The target is adapter molecule Crk from Bdelloidea.

Target sequence: MNESSITVQKPDSSVSEFDPEDEDSWMFENISREEAINMLQDQVNGTFLVRQSGTIIGDLVLCVKEGSKVSHYIINCRHNYDDFKTKLTYKIGDKIFSSMPELLTFYKQRLLDTSPLIKIHPKPHVRCKYNFPGKDEEDLPFKKGEILMIVKKDEALWWTARNASSGKGLIPANYVEYVR

Starting minibinder sequence: QTREELKIYRKLEKIYKKLVKAYVFVRSLYELLDAKKGKYKGIVKILFKIMLYIFYKKKKALIEQEKLQ

The two are predicted to dock like this:
């Protein structure tokens, strides 16, 4: 067996729960290498996120807190022309996966360098302070008291958020407040 | 005001994401052709660089528009 990673016993479900199929939860768009370091450097080992490569258009980077450092693993995204049913393959080191959920699931139980993937760097949650009916199709309507996850902060005043029903759209940032 | 600029930015971002997918397709084709025979490598490489330049320039222009030079 030529596995380069070491299988690690899975932590209990309260520590390692994340959904590899939920891309909005682990994909951090438009963040830099330095921003990823700042976000992860004070987190517990195994905390991670995925971002776009700033260097190679179309590639991704898996960023993981491992001990005293934040590790960056390039994920090469390529089309597989031998099988038209699979549009992209994802290569990390010597391993190739047919999807990001498959890649992330694999590393729940395998070390990257010194840590497996344990939890996603949390995205903010907010409580809605007012009703927002939405004006445009891209807006996410909401009611006062609703809890939203902030998927990304497109700019200072307008953010992309997701509701409990997986509805997603733009919200006015001044209509919400952070919760814990 | 800011909202109208955001709408334009998000529309261009959607176009940019589609272009990134096309870029990955062309890059994958280039690597396949390079690995097999090396034929057409030069032409595909030139198209690849032109596409990269256009994508980067468009993304940078969107960012600079938002920042107000």
């Amino acid at each position: 067996m030529n596995e380069s990673s070491i299988t690690v016993q899975k932590p209990d479900s309260s520590v390692s729960e994340f959904d590899p199929e939920d891309e909005d939860s682990w994909m951090f768009e438009n963040i830099s290498r330095e921003e990823a370091i700042n976000m992860l450097q004070d987190q517990v080992n195994g905390t991670f996120l995925v971002r776009q490569s700033g260097t190679i258009i179309g590639d991704l980077v898996l960023c993981v807190k491992e001990g005293s450092k934040v590790s960056h693993y390039i994920i090469n995204c390529r089309h597989n022309y031998d099988d038209f049913k699979t549009k992209l393959t994802y290569k990390i080191g010597d391993k190739i996966f047919s999807s990001m959920p498959e890649l992330l699931t694999f590393y729940k139980q395998r070390l990257l360098d010194t840590s497996p993937l344990i939890k996603i760097h949390p995205k903010p949650h907010v409580r809605c302070k007012y009703n927002f009916p939405g004006k445009d199709e891209e807006d996410l309507p909401f009611k006062k008291g609703e809890i939203l996850m902030i998927v990304k902060k497109d700019e200072a005043l307008w953010w992309t958020a997701r509701n409990a029903s997986s509805g997603k759209g733009l919200i006015p940032a001044n209509y919400v407040e952070y919760v814990r | 005001q800011t909202r109208e600029e955001l709408k334009i930015y998000r529309k261009l971002e959607k176009i940019y994401k589609k272009l990134v997918k096309a870029y990955v397709f062309v890059r994958s084709l280039y690597e396949l052709l390079d690995a097999k025979k090396g034929k057409y490598k030069g032409i595909v490489k030139i198209l690849f660089k032109i596409m990269l330049y256009i994508f980067y320039k468009k993304k940078k222009a969107l960012i600079e528009q938002e920042k107000l030079q």

All structures and outcomes here are computed predictions, not measurements.

The first step is R10L, in the binder's first helix. Against the reference (the best design so far, here the starting one), the variant ties on predicted affinity. Binder Arg10 forms salt bridges with target Glu138 and Asp154, hydrogen-bonds to Thr160 and rests on Leu170, but it also lies near the target's positive Lys152. Leucine keeps only the Leu170 contact. Hydrophobic packing and relief from repulsion may offset the lost polar bonds. Arg10 stays.

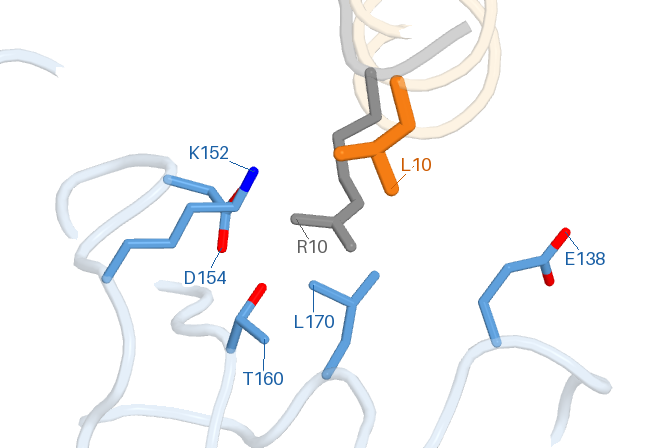
R10L beside target Glu138, Lys152, Asp154, Thr160 and Leu170, with the old side chain gray, the new one orange and target residues blue. Each close-up shows one of several predicted models, with close polar atoms joined by dashes; the description keeps to bonds found in a majority of the models.

Next comes L32V, farther along the same helix. In silico, it should not alter affinity for the target. Binder Leu32 lies against the ring of target Tyr81, which the shorter valine hardly reaches. Loosening this contact seems to cost little, and the reference is unchanged.

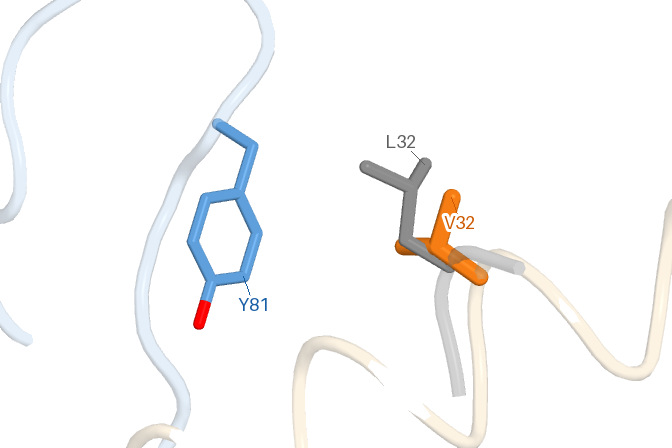
L32V beside target Tyr81.

With L6F and L32F together, the complex is predicted to form more readily. In the first helix, binder Leu6 touches target Trp158 and Leu170; phenylalanine keeps both and extends to Asp154 and Glu155. Binder Phe32 meets target Tyr81, as leucine does. Broad rings plausibly suit these aromatic neighbors, and although the added contacts belong to Phe6, neither mutation can be credited alone. Both enter the reference.

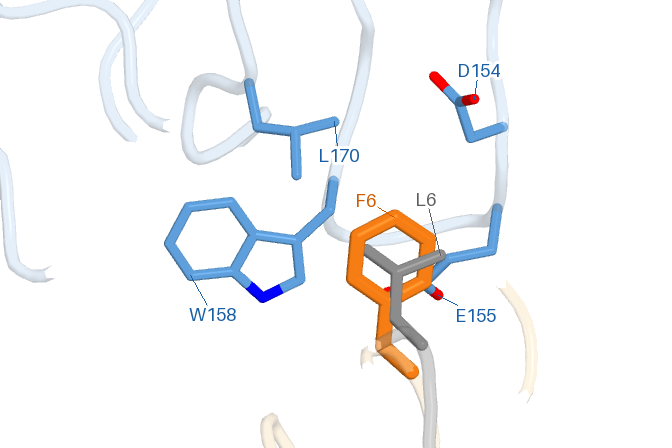
L6F among target Asp154, Glu155, Trp158 and Leu170.

For the R10E variant, the modelled interface binds worse. In the reference, binder Arg10 still pairs with target Glu138 and Asp154 and touches Leu170. With glutamate, no reliable bound arrangement emerges, so there are no new contacts to read. A reasonable inference is that a negative side chain is unwelcome beside two target carboxylates, even with Lys152 nearby. The mutation is dropped.

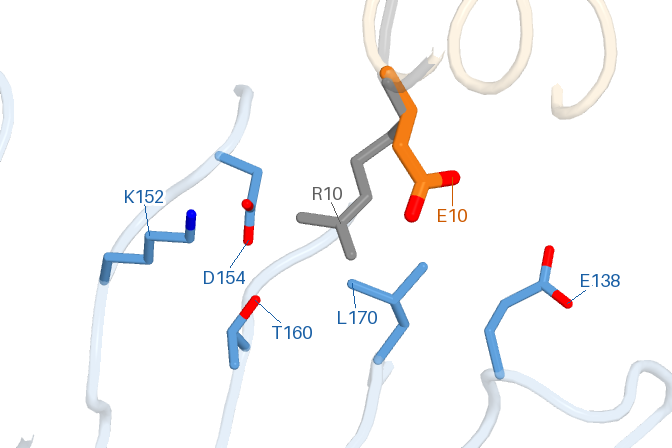
R10E with target Glu138, Lys152, Asp154, Thr160 and Leu170.

The R10V variant is a weaker predicted binder than the reference, and its placement on the target is also uncertain. Valine cannot make arginine's salt bridges, but neither can leucine, which ties in the starting design. The difference may be shape: a short, beta-branched side chain is less suited to a helix and may fall short of target Leu170. The binder keeps Arg10.

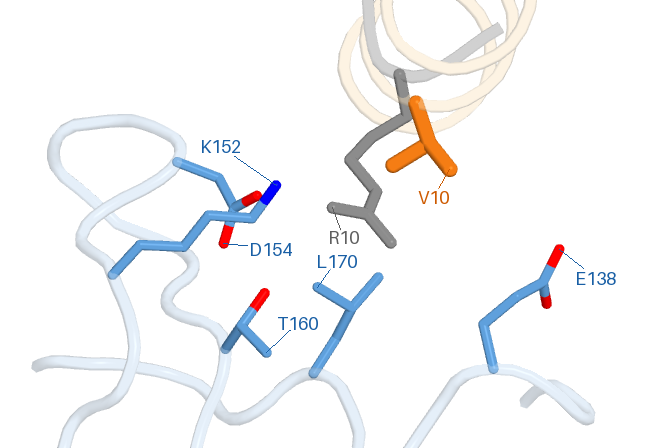
R10V with target Glu138, Lys152, Asp154, Thr160 and Leu170.

The short version for E5K: no change in binding is expected. Neither glutamate nor lysine at this first-helix position makes a lasting contact with the target, which probably explains why a full charge reversal is tolerated. Glu5 remains in the reference.

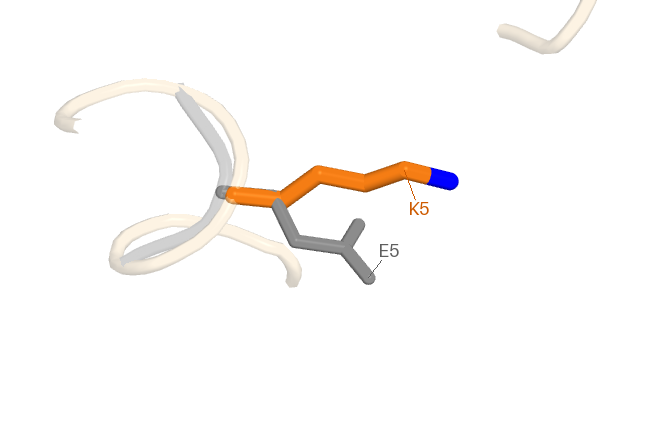
E5K, with no target residue close enough to be drawn.

Against the reference, the S28N variant loses on predicted affinity. Binder Ser28, in the first helix, hydrogen-bonds to the backbone of target His79 and fits against His79 and Tyr81. The asparagine variant cannot be placed with confidence. Asparagine can also form hydrogen bonds, but its larger amide may not fit where the small hydroxyl approaches the target's strand. Serine is retained.

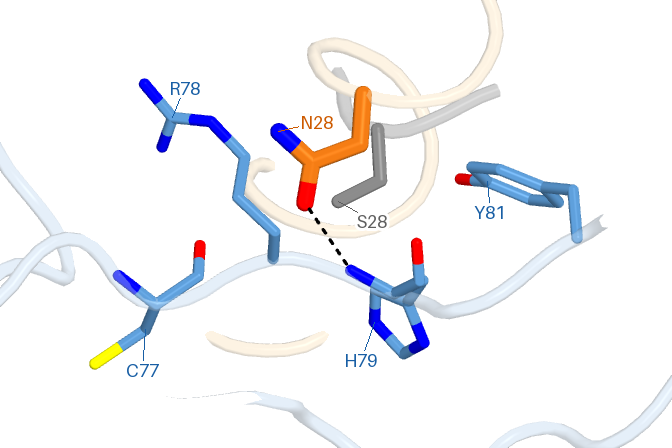
S28N beside target Cys77, Arg78, His79 and Tyr81.

In silico, V24A should lower affinity for the target. Binder Val24, one helical turn before Ser28, sits against Gly58 in a target loop, whereas the alanine variant has no dependable binding geometry. Glycine lacks a side chain, so valine may fill space over it that a single methyl group would leave empty. The reference keeps Val24.

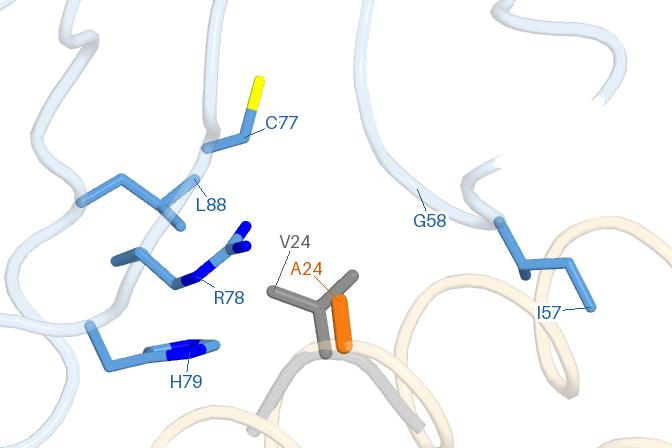
V24A among target Ile57, Gly58, Cys77, Arg78, His79 and Leu88.

Upon L29F, the complex is expected to form as readily as before. Both side chains lean on target Tyr81 from the first helix, and elsewhere binder Lys7 gains packing against target Asp136. Leucine apparently supplies enough nonpolar surface here already, and the mutation is not carried forward.

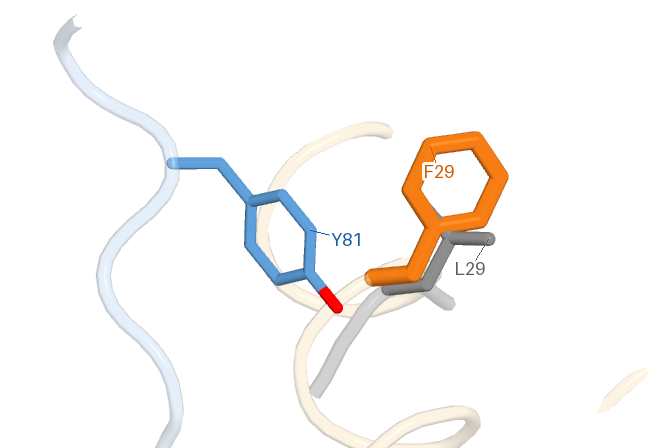
L29F beside target Tyr81.

For the F55L variant, altered in the second helix, the modelled interface binds better. Binder Phe55 and its leucine replacement both contact target Ile57, while binder Arg27 stops packing against target Arg78. These contacts do not explain the gain, though a smaller side chain might let the helices settle differently against the Ile57 loop. F55L joins the reference.

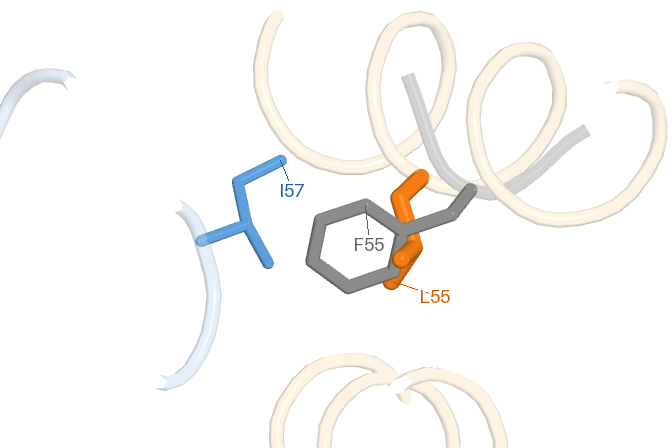
F55L beside target Ile57, with the old binder laid onto the new pose.

The variant carrying R27H and F32I is a weaker predicted binder than the reference. Binder Arg27, in the first helix, hydrogen-bonds to the backbone of target Ile57 and forms a salt bridge with Asp59, despite lying near the target's positive Arg78. Histidine makes neither bond and only grazes Arg78. Binder Ile32 keeps the contact with target Tyr81, though without an aromatic ring. Losing arginine's reach is a plausible cause, but the two mutations cannot be separated. Neither is kept.

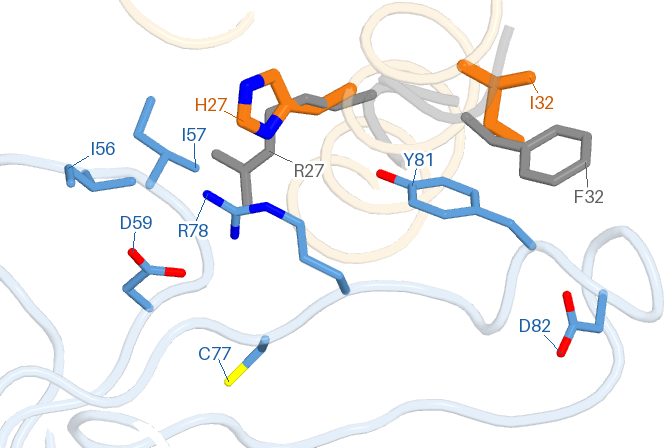
R27H and F32I with target Ile56, Ile57, Asp59, Cys77, Arg78, Tyr81 and Asp82.

The short version for E13Q with R27W: worse binding is predicted. Binder Glu13, in the first helix, pairs with target Lys152 while sitting near the acidic Glu29 and Asp154; glutamine merely brushes target Asn30. Binder Trp27 lies against target Arg78 but gives up arginine's bonds to Ile57 and Asp59, and binder Glu31 loses its own packing against Arg78. Each mutation removes a salt bridge, so either or both could be responsible. The reference stands.

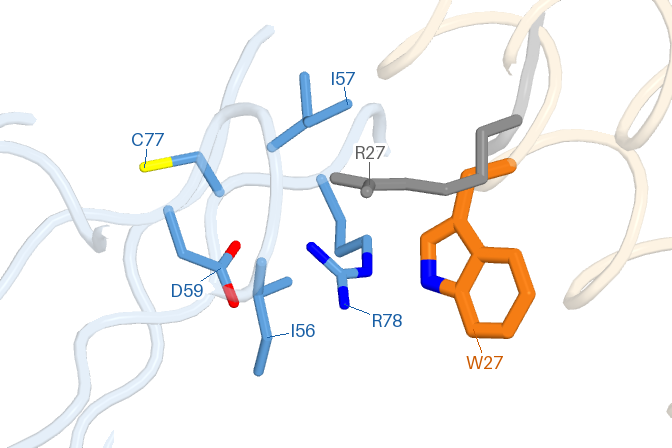
R27W among target Ile56, Ile57, Asp59, Cys77 and Arg78.

Against the reference, the Y16M variant loses heavily on predicted affinity. Binder Tyr16, midway along the first helix, makes only glancing contact with target Ile57, and methionine has no persistent target contact. Binder Arg27 even regains its packing against target Arg78. Such small changes do not account for so large a loss. The tyrosine ring may support the binder's own structure, though that is conjecture. Tyr16 stays.

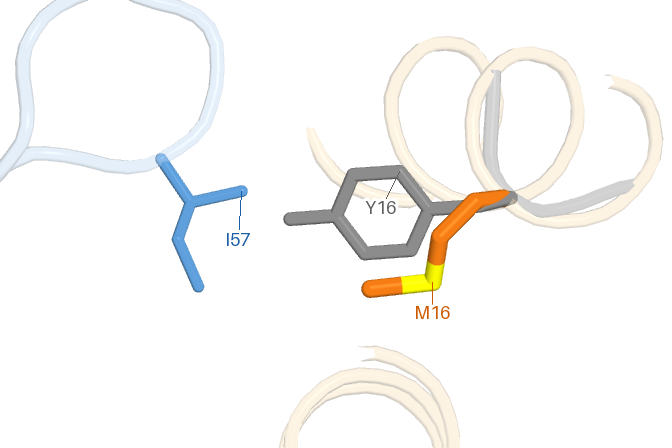
Y16M near target Ile57.

In silico, K58M should raise affinity for the target. Neither lysine nor methionine at this second-helix position holds a steady contact with the target, so the contacts offer no explanation. Removing a charge from a lysine-rich helix, or adding nonpolar surface, could help indirectly. The variant becomes the reference.

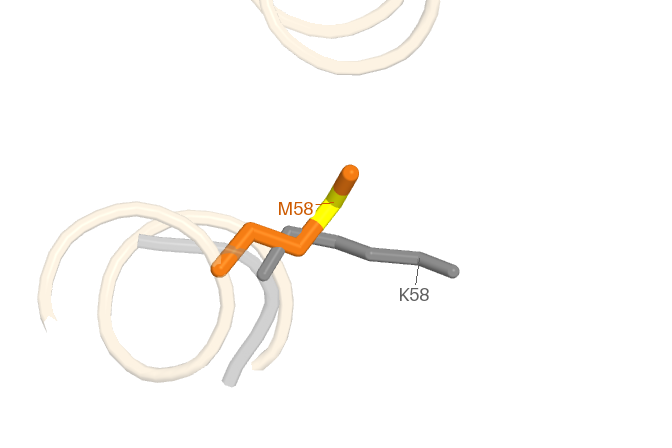
K58M, with no target residue near enough to be shown.

Upon Q1M, the complex is predicted to form more readily. At the binder's N-terminal tip, glutamine and methionine alike only skim target Glu155. The differences lie far away: binder Met58 now meets target Ile57 while Leu55 ceases to, binder Val24 eases off target Gly58, and binder Arg27 loses its salt bridge to target Asp59. This suggests a shift in how the binder sits, without showing why it is favorable. Q1M is carried forward.

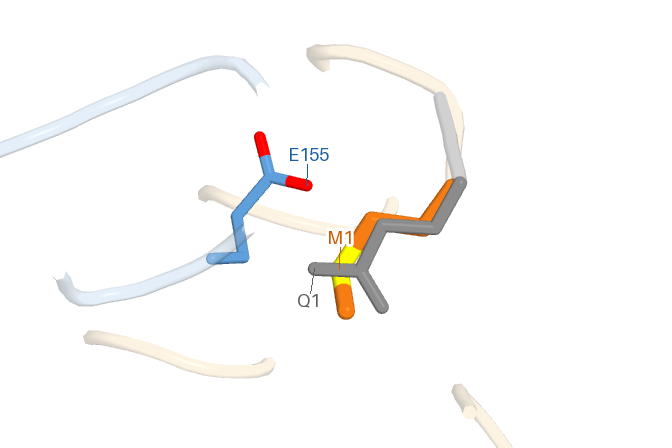
Q1M near target Glu155.

For the R3A variant, the modelled interface binds worse. Binder Arg3, early in the first helix, forms salt bridges with target Asp136 and Asp139 and lies against Trp158. Alanine keeps none of this. Binder Lys7 also loses its salt bridge to target Asp136, and binder Phe25 its contact with target Thr86, although binder Met1 gains packing against target Glu155. Arginine seems well matched here, offering charge to an acidic loop and a long side chain to the tryptophan ring. It is retained.

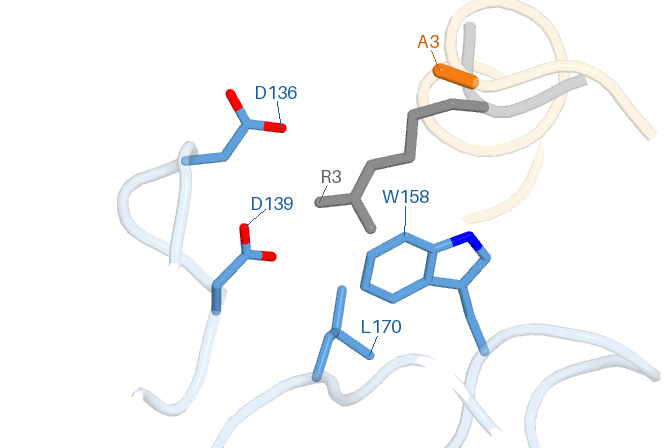
R3A among target Asp136, Asp139, Trp158 and Leu170.

The E13M variant is expected to be a weaker binder than the reference. Like glutamine earlier, methionine gives up the salt bridge to target Lys152 and makes only faint contact with Asn30. This time the mutation is alone, which suggests that the pairing with Lys152 is worth more than any repulsion from target Glu29 and Asp154. The binder keeps Glu13.

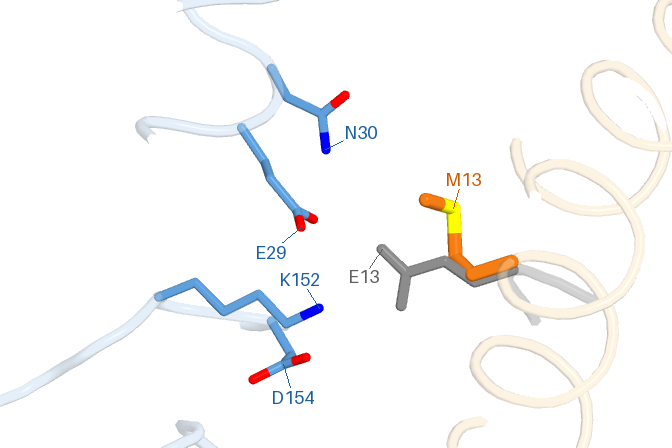
E13M among target Glu29, Asn30, Lys152 and Asp154.

The short version for V24L: the prediction is worse binding. In the current reference, binder Val24 lightly touches target Ile57, Gly58, Cys77, Arg78, His79 and Leu88. Leucine presses on Cys77 and Leu88, and binder Arg27 recovers its salt bridge with target Asp59, but binder Phe25 loses target Thr86. Since alanine also fares worse, the site appears to select for size, with leucine perhaps displacing neighboring contacts. Val24 stays.

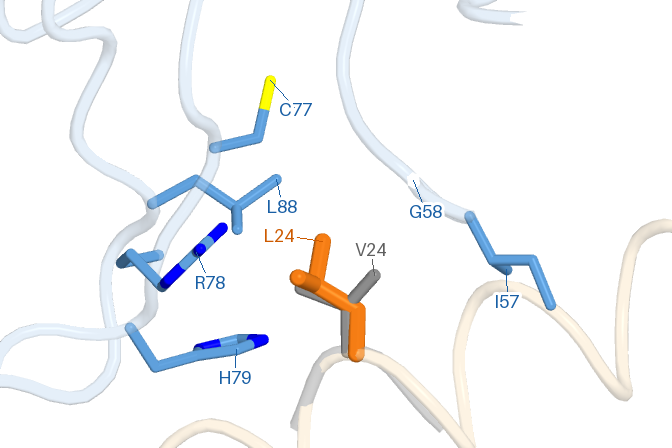
V24L among target Ile57, Gly58, Cys77, Arg78, His79 and Leu88.

The best design overall carries Q1M, L6F, L32F, F55L and K58M. It is predicted to bind far better than the starting design, and its interface is modelled with confidence.

Final sequence: MTREEFKIYRKLEKIYKKLVKAYVFVRSLYEFLDAKKGKYKGIVKILFKIMLYILYKMKKALIEQEKLQ

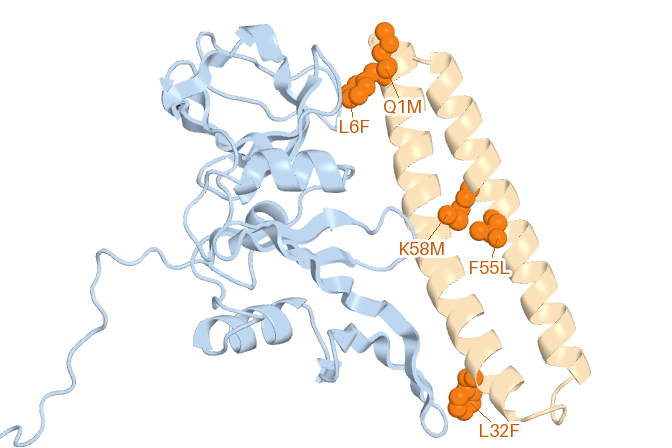
The whole final complex, with the target pale blue, the binder pale orange and the side chains that differ from the start as orange spheres.

The predictions favor a binder whose first helix spans two regions of Crk. In the largely acidic region around target Trp158 and Leu170, they favor positive charges alongside a hydrophobic side chain. Binder Arg3 pairs with target Asp136 and Asp139, while binder Lys7, Lys14 and Lys17 pair with Asp136, Glu138 and Glu29, respectively, and binder Phe6 covers Trp158 and Leu170. Binder position 10 suits a side chain that reaches Leu170: arginine or, at least in the starting design, leucine. Binder Glu13 supplies a negative partner for target Lys152.

In the other region, the target's Ile57 loop and the strand from Cys77 to Tyr81, the predictions favor close fit. Binder Val20, Tyr23 and Met58 gather around Ile57, and binder Phe25, Leu29 and Phe32 line the strand, where Glu31 pairs with target Arg78. The binder does best with valine at 24, and with arginine at 27 and serine at 28 to hydrogen-bond to the target's backbone. The evidence for Arg27, Phe6 and Phe32 comes only from paired mutations. Binder Met1, Tyr16, Leu55 and Met58 are each favored, for reasons the contacts leave open.

The changes to avoid in the binder, according to these predictions, are trimming Arg3, placing an acidic or short branched residue at 10, neutralizing Glu13, exchanging Tyr16 for methionine, shrinking or enlarging Val24, enlarging Ser28 and, probably, replacing Arg27 with an aromatic ring.